# Substitutions in an antibody Fv against a DUF1798 protein

The target was a DUF1798 domain-containing protein from Bacillaceae.

Target sequence: MKAKILENSEKLLYITDECVRRFENDSKKKEDVDFFHEVKPAFEDAMKVMSEWKRDVLAWRDEAKPKYLFPAQIDSAEENFEQLVLQSFYKDSKAIRFKNMKQSIDYTIETVMDRLEAHSSLQ

Starting Fv, numbered sequentially along each chain: VH: QVQLVQSGAEVKKPGASVKVSCKASGYTFTDYDINWMRQAPGQGLEWMGWIDPSDGETTYADKFQGRVTFTLDTSISTAYMELSRLRSDDTAVYYCARPDEEFYPPLAYWGQGTLVTVSS VL: DVVMTQSPLSLPVTLGQPASISCRSSQSLSRSGGSIPLHWYLQKPGQSPQLLIYLGSIRASGVPDRFSGSGSGTDFTLKISRVEAEDVGVYYCMQDLDLLFTFGQGTKLEIK

Predicted structure:
């Protein structure tokens, strides 16, 4: 469980980085976006990783009771991640809000990774 | 609307104890930890520790270990801080605070503060 | 513990002029993903502290865009592009890299 959470945490950090690269380099006006061939496959792949991560993190959190890690924080990260992935395809998204959203998602993911390391040190 | 409302000012003698309350509203009390800070007159902020309302687990800053106790009454969404064996340098405003819901753990919601005066 | 050192401790500023506050940590606040566990608070006279900037650079809700945060590693800066009367108060940085939070000493901003 913990090894899988760590693996998916790293995948999610990679995906948020790719969302920033896509937004900056490849985003398009709404009328030019190919939703079914471009957006939908990327979104479904990303959300599969996020859903698996959230399920495993919440289950681990309920057992291990790590400090400073609350269910509402995890739920917010999933919601922001969903929006980040979708908005990364569209040029008319606000750049500052996009970057702030990315930073908030990464902060939560890294908090989970830090708690996993601390919990492992305690056995 | 998230709100933390603290008990009123206290005047105590050295050697006594004080118990400050912090009543939470506008959110699910067990979802977020409650942090305690203090601020002596003309001084900066000092973190005292936190309590998890879901299970009562506490962490105390080393300086206060053995003198401070955090407790809860979840039925009224209230956290308590008790500081014992008071000294004159414990005179301070005491604050409770809760983390931001999105950017944990920055302390986004603060109580109004409770002045505790310790004098002979 | 991580020690946070602010400078200056007292900052008199003329209305409409810029202000800059420095915060330095005793150890790096870097994380592997690049997030920054450093936050800024403002305590106005007679009030509780309020969150101003979090994660190094993100303005809290309702904070004007004349406030900006920057920095990494051990060195962090809060800037006010044009000081207004309502900006008077004490500014604190706070780190949360570990479970033990620490505040800087505070910087008192005053109007000359």
């Amino acid at each position: 469980m913990k090894a899988k959470i760590l693996e998916n945490s790293e995948k999610l950090l990679y995906i948020t980085d790719e969302c920033v690269r896509r937004f900056e380099n490849d985003s398009k006006k709404k009328e030019d976006v190919d939703f079914f061939h471009e957006v939908k496959p990327a979104f479904e792949d990303a959300m599969k990783v996020m859903s698996e991560w959230k399920r495993d993190v919440l289950a681990w959190r309920d057992e291990a009771k790590p400090k400073y890690l609350f269910p509402a924080q995890i739920d917010s990260a999933e919601e922001n991640f969903e929006q980040l992935v979708l908005q990364s395809f569209y040029k008319d998204s606000k750049a500052i809000r996009f970057k702030n959203m990315k930073q908030s998602i990464d902060y939560t993911i890294e908090t989970v990774m830090d708690r996993l390391e601390a919990h492992s040190s305690l056995q | 609307q998230v709100q933390l409302v603290q008990s009123g000012a206290e005047v105590k003698k050295p050697g006594a104890s004080v118990k400050v309350s912090c009543k939470a509203s506008g959110y699910t009390f067990t979802d977020y930890d409650i942090n305690w800070m203090r601020q002596a007159p003309g001084q900066g902020l000092e973190w005292m520790g936190w309590i998890d309302p879901s299970d009562g687990e506490t962490t105390y800053a080393d300086k206060f270990q053995g003198r401070v106790t955090f407790t809860l009454d979840t039925s009224i969404s209230t956290a308590y801080m008790e500081l014992s064996r008071l000294r004159s340098d414990d005179t301070a405003v005491y604050y409770c605070a809760r983390p931001d819901e999105e950017f944990y753990p920055p302390l986004a919601y603060w109580g109004q503060g409770t002045l505790v005066t310790v004098s002979s | 513990d991580v020690v946070m050192t602010q400078s200056p401790l007292s900052l008199p500023v003329t209305l409409g002029q810029p202000a800059s506050i420095s915060c330095r940590s005793s150890q790096s606040l870097s994380r592997s993903g690049g997030s920054i566990p450093l936050h800024w608070y403002l305590q106005k006279p007679g009030q509780s502290p309020q969150l101003l900037i979090y994660l190094g650079s993100i303005r809290a809700s309702g904070v004007p865009d004349r406030f900006s945060g920057s920095g990494s590693g051990t060195d962090f800066t809060l800037k006010i592009s044009r000081v207004e009367a309502e900006d008077v108060g004490v500014y604190y940085c706070m780190q949360d890299l570990d479970l033990l939070f620490t505040f800087g000493q505070g910087t008192k901003l005053e109007i000359k």

Every structure and every shift in binding that we will discuss came from computation, not experiment.

## Trial 1

We begin in CDR-H3 with heavy F103E. The phenylalanine rested against S104, on a helix of the target. The variant was predicted to bind more weakly, so the starting Fv remained the working design. No reliable structure emerged, but a charged carboxylate may have been costly to bury where a nonpolar ring had been.

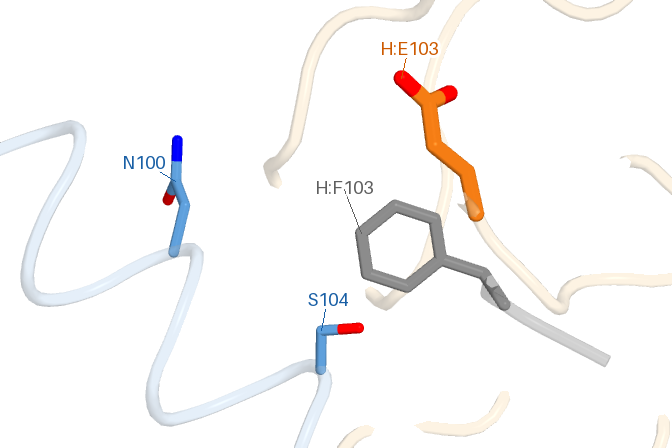
Heavy F103E near target N100 and S104, with the old side chain in gray, the new one in orange and target residues in blue. Dashes in these pictures mark polar contacts in a single prediction; the text goes by what most predictions agree on, which may be fewer bonds.

## Trial 2

Next came heavy D31Y + heavy D33I + light R31L. Heavy D31 grazed target F70, and heavy D33 lay against target Y68 and F70. Light R31 leaned on target E110, hydrogen-bonded to its backbone and formed a salt bridge with target D114.

Together, these substitutions were expected to reduce affinity, and they were dropped. The new contacts were uncertain. Leucine cannot form a salt bridge, which suggests one cause, although either heavy substitution could have contributed.

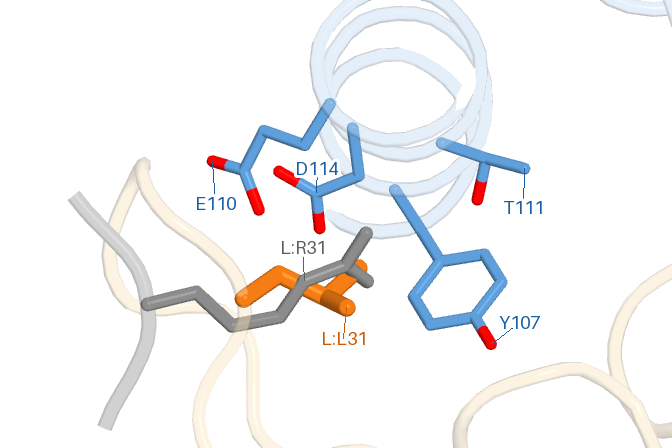
Light R31L with target Y107, E110, T111 and D114.

## Trial 3

This trial combined heavy W50M + light R31Y + light L55W. Heavy W50 covered target K67 and Y68 and hydrogen-bonded to the latter. Light R31 engaged target E110 and D114, while light L55 touched target Y107.

Predicted binding was reduced, and the working design stood. With no dependable model, we can only suggest reasons: a broad ring lost beside target Y68, a charge lost beside target D114, or crowding at target Y107.

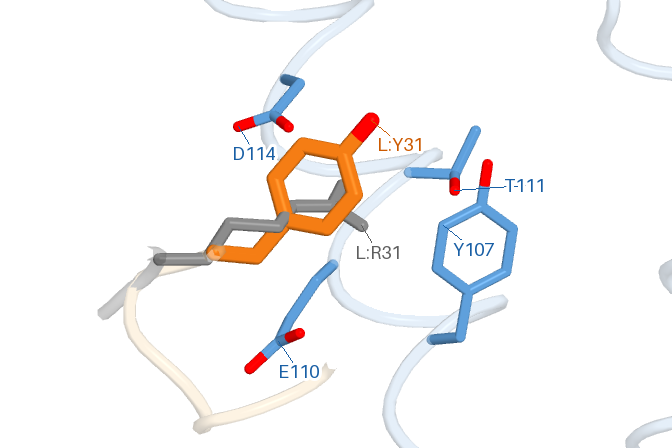
Light R31Y with target Y107, E110, T111 and D114.

## Trial 4

Now consider heavy D55W + heavy T59W + light S35L. Heavy D55 only brushed target K65, and heavy T59 hydrogen-bonded to target K67. Light S35 sat against target Y107 and bonded to target E110 through both its backbone and its hydroxyl.

The combination was predicted to bind worse and was set aside. Its placement was unclear, but trading small polar groups for larger, greasier ones plausibly sacrificed hydrogen bonds.

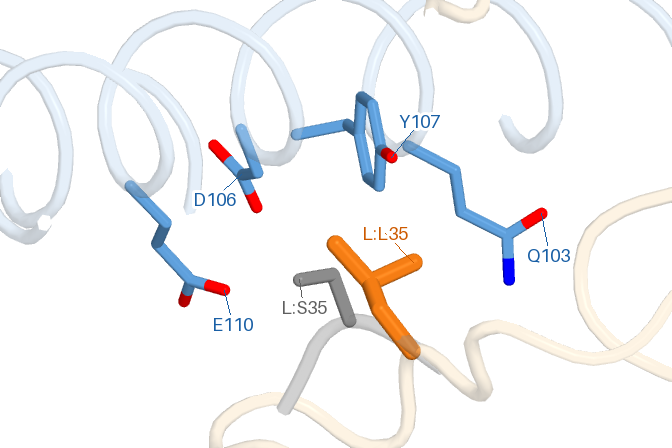
Light S35L with target Q103, D106, Y107 and E110.

## Trial 5

Light G33R changed a CDR-L1 glycine whose backbone hydrogen-bonded to target E110. The substitution was expected to hurt and was not kept. You might have expected arginine to suit a nearby glutamate, and there was no trustworthy structure to show what happened. Perhaps the loop needed a backbone shape that glycine adopts more easily.

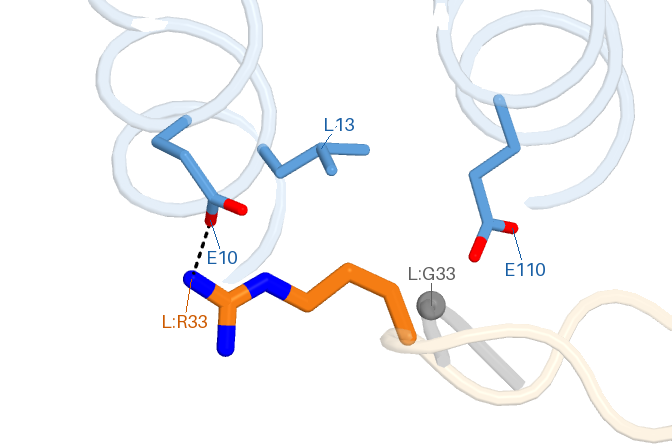
Light G33R with target E10, L13 and E110.

## Trial 6

Here the substitutions were heavy Y32F + heavy S54G + light R31Q. Heavy Y32 made glancing contact with target F70 and A72, as heavy S54 did with target R61 and K65. Light R31 supplied the salt bridge to target D114.

This variant was predicted to bind more weakly than the working design, and its contacts could not be assigned. Glutamine can hydrogen-bond but carries no charge. Every replacement of light R31 had accompanied a setback, suggesting that its charge mattered, although none was tested alone.

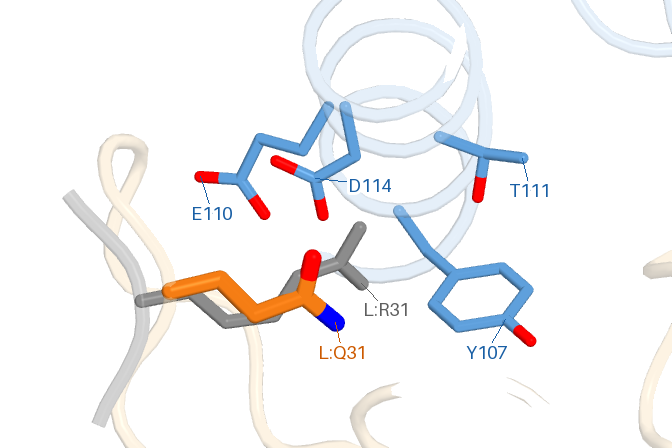
Light R31Q with target Y107, E110, T111 and D114.

## Trial 7

Heavy P105A changed a CDR-H3 proline that lay against target Y68 and Y107. Predicted binding was improved, and this became the working design.

The alanine itself had no lasting contact with the target, so look at its neighbours. The backbone of heavy E102 gained a hydrogen bond to target N80, and heavy F103 gained packing against target N80 and M101. Removing proline's ring probably let the loop settle differently.

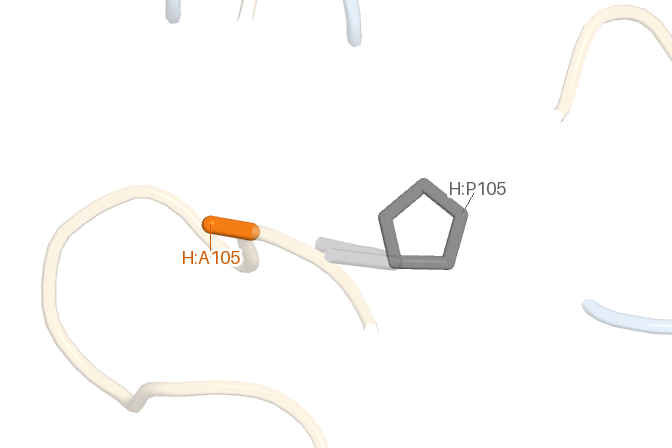
Heavy P105A, with the old binder laid onto the new pose and no target residue close enough to draw.

## Trial 8

On that background came heavy F103G, at a ring that now touched target N80, N100, M101 and S104. The substitution was expected to reduce affinity, so the working design kept its phenylalanine.

Glycine merely skimmed target F70, Q73 and Y107. Heavy T59 and Y104 gained hydrogen bonds to target K67 and N80, respectively, but heavy D52 lost a salt bridge to target R61, and heavy E101 lost a backbone bond to target S76. In this setting, the gains apparently fell short of covering those losses and the missing ring.

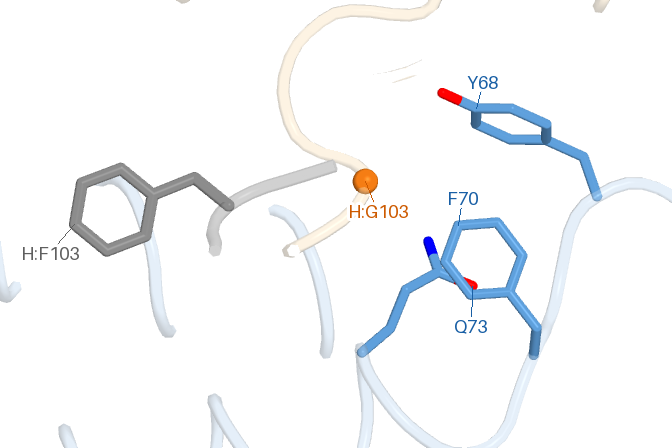
Heavy F103G with target Y68, F70 and Q73, the old binder laid onto the new pose.

## Trial 9

We turn to heavy Y104F + light S32Y + light S35G. Heavy Y104 contacted target F70, A72 and Q73. Both serines bonded to target E110 through their backbones, and light S35 added its hydroxyl bond while nestling against target D106 and Y107.

The result was predicted to bind far worse and was discarded. No convincing complex was obtained. Losing the hydroxyl bond to target E110 was one plausible cause, though the three effects could not be separated.

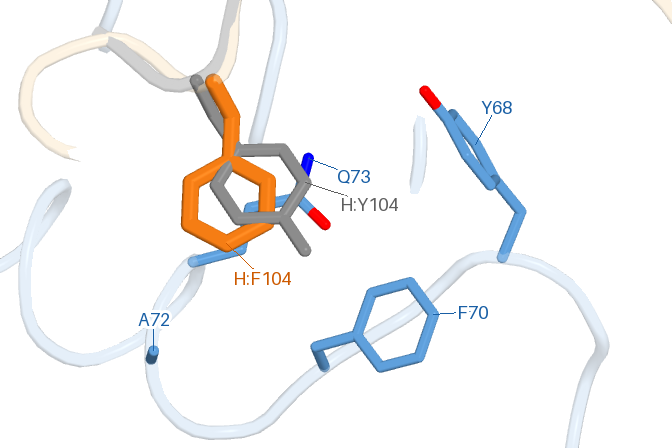
Heavy Y104F with target Y68, F70, A72 and Q73.

## Trial 10

Heavy D33N exchanged an acid for its amide at a position resting on target F70. The change was expected to hurt, and the aspartate stayed. Asparagine touched the same target ring, so the contacts did not explain the outcome.

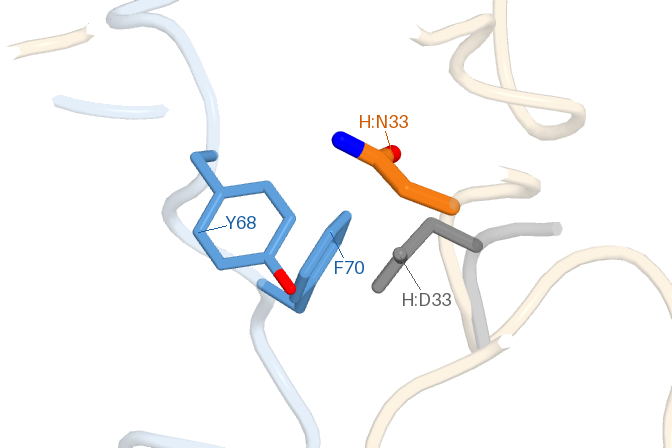
Heavy D33N with target Y68 and F70.

## Trial 11

Light P37L replaced a CDR-L1 proline that scarcely reached target Y107. Predicted binding was essentially unchanged, and the working design was retained.

Leucine packed against target Y107, and light R31 gained contact with target T111, but light S32 lost its backbone bond to target E110. The gains and the loss may have roughly cancelled.

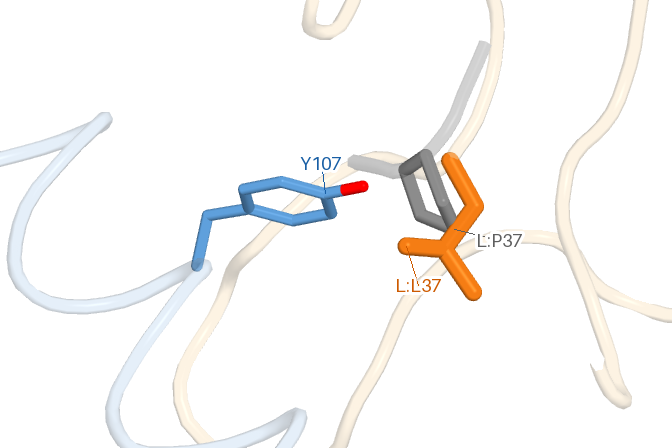
Light P37L with target Y107.

## Trial 12

Light S35H altered only the serine that sat against target D106 and Y107 and bonded to target E110. This variant was predicted to bind much more weakly and was not adopted. Its geometry was uncertain. Histidine can form hydrogen bonds, but its ring probably could not place a donor where the short hydroxyl had been.

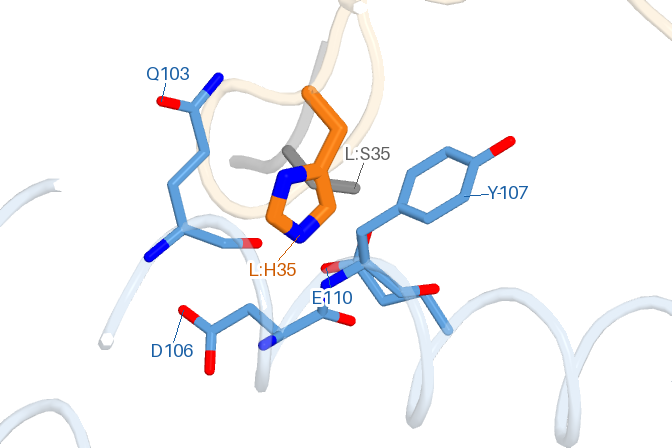
Light S35H with target Q103, D106, Y107 and E110.

## Trial 13

Light S35F put a nonpolar ring at the same site beside target D106, Y107 and E110. Predicted binding was sharply reduced, and serine stayed.

Again there was no reliable structure. Bulk may have contributed, but recall that a combination with glycine here had also fared badly. What leucine, glycine, histidine and phenylalanine all lacked was the hydroxyl, which points to its bond with target E110.

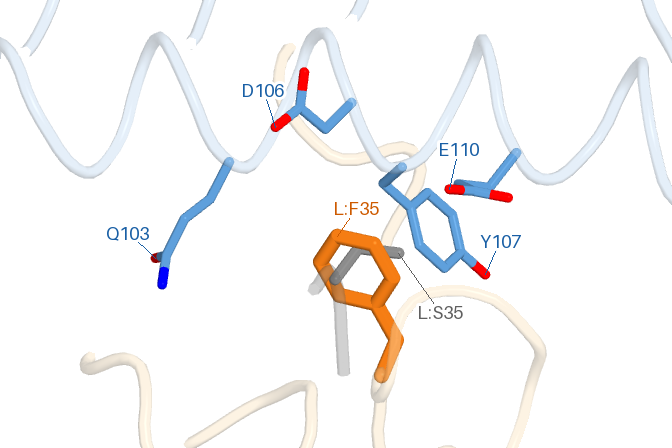
Light S35F with target Q103, D106, Y107 and E110.

## Trial 14

This trial joined heavy F103G + light P37L + light D96E. Heavy F103 touched target N80, N100, M101 and S104. Light P37 grazed target Y107, while light D96, in CDR-L3, packed against that tyrosine and hydrogen-bonded to it.

The combination was predicted to bind far more tightly and became the working design. The backbone of heavy G103 now hydrogen-bonded to target Y68. Light L37 lay against target Y107, and light E96 kept both of the aspartate's interactions. Elsewhere, heavy P99 met target Y68, heavy T59 bonded to target K67, and heavy Y32 shifted from target A72 to F70. Heavy D33 lost its packing on target F70, and heavy D52 its salt bridge to target R61.

Notice that, in the predictions, the glycine alone had hurt and the leucine alone had been neutral. The glutamate was never tried alone, so we cannot assign the credit. Perhaps the longer light-chain side chains around target Y107 favored an arrangement in which a flexible CDR-H3 could reach target Y68.

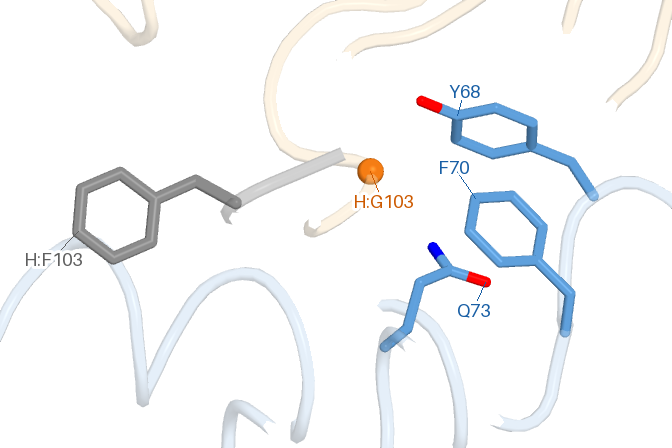
Heavy F103G beside target Y68, F70 and Q73, with the old binder superimposed on the new pose.

## Trial 15

Then came heavy W50N + heavy E101L + light E96M. Heavy W50 lay across target K67 and Y68, heavy E101 brushed target F70 and A72, and light E96 packed against and bonded to target Y107.

These substitutions were expected to reduce affinity greatly and were rejected. Heavy N50 hardly reached target Y68, heavy L101 only skimmed target A72, and light M96 touched target Y107 without the hydrogen bond. Heavy G103 also lost its bond to target Y68, although heavy D33 and N35 gained contacts there. The missing tryptophan surface and hydrogen bonds were likely causes, but no substitution was isolated.

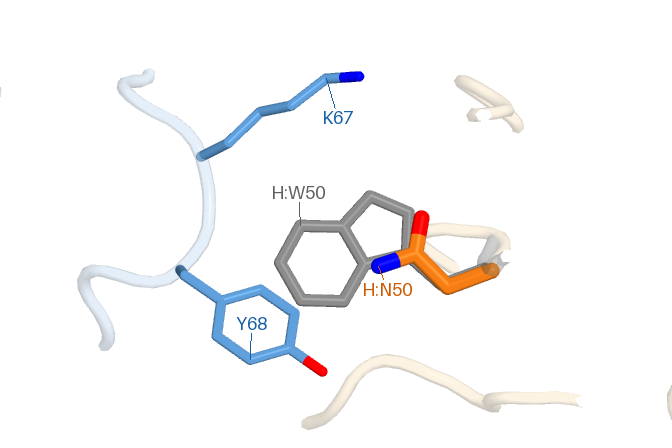
Heavy W50N with target K67 and Y68.

## What the predictions favored

The best design came from trial 14 and carried heavy F103G + heavy P105A + light P37L + light D96E. It was predicted to bind far better than the starting Fv, with moderate confidence in the modelled interface.

Final sequence: VH: QVQLVQSGAEVKKPGASVKVSCKASGYTFTDYDINWMRQAPGQGLEWMGWIDPSDGETTYADKFQGRVTFTLDTSISTAYMELSRLRSDDTAVYYCARPDEEGYAPLAYWGQGTLVTVSS VL: DVVMTQSPLSLPVTLGQPASISCRSSQSLSRSGGSILLHWYLQKPGQSPQLLIYLGSIRASGVPDRFSGSGSGTDFTLKISRVEAEDVGVYYCMQELDLLFTFGQGTKLEIK

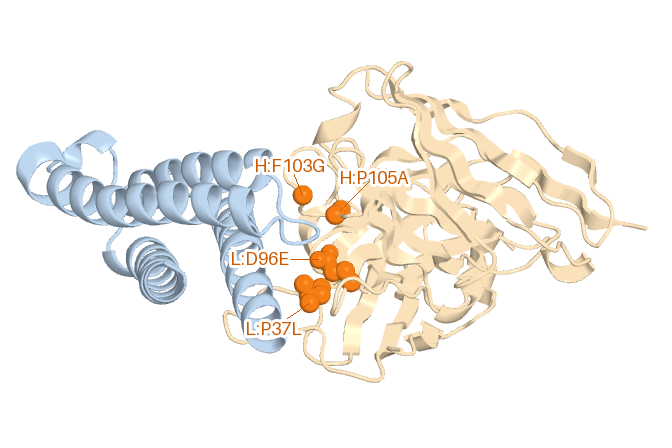
The whole final complex, with the target in pale blue, the binder in pale orange and side chains that differ from the start as orange spheres.

So what did this target want? Along its helix, the predictions favored surrounding target Y107 with leucines at light 37 and 55 and a hydrogen-bonding acid at light 96. Target E110 was best served by the CDR-L1 backbone, with glycine at light 33 and serine's hydroxyl at light 35. Target D114 paired with a long, positive arginine at light 31.

At the target loop holding K67, Y68 and F70, the predictions favored aromatic side chains at heavy 32 and 50 and a small hydrogen-bonding one at heavy 59. CDR-H3 did best with alanine at heavy 105 and glycine at heavy 103, with heavy Y104 reaching target N80 and Y107. That glycine, however, was favored only alongside the two light-chain substitutions.

The predictions argued against rings at light 35, arginine at light 33, glutamate at heavy 103 and asparagine at heavy 33. More tentatively, because the evidence came from combinations, they also argued against giving up light R31 or heavy W50, or trading hydrogen-bonding side chains for nonpolar bulk.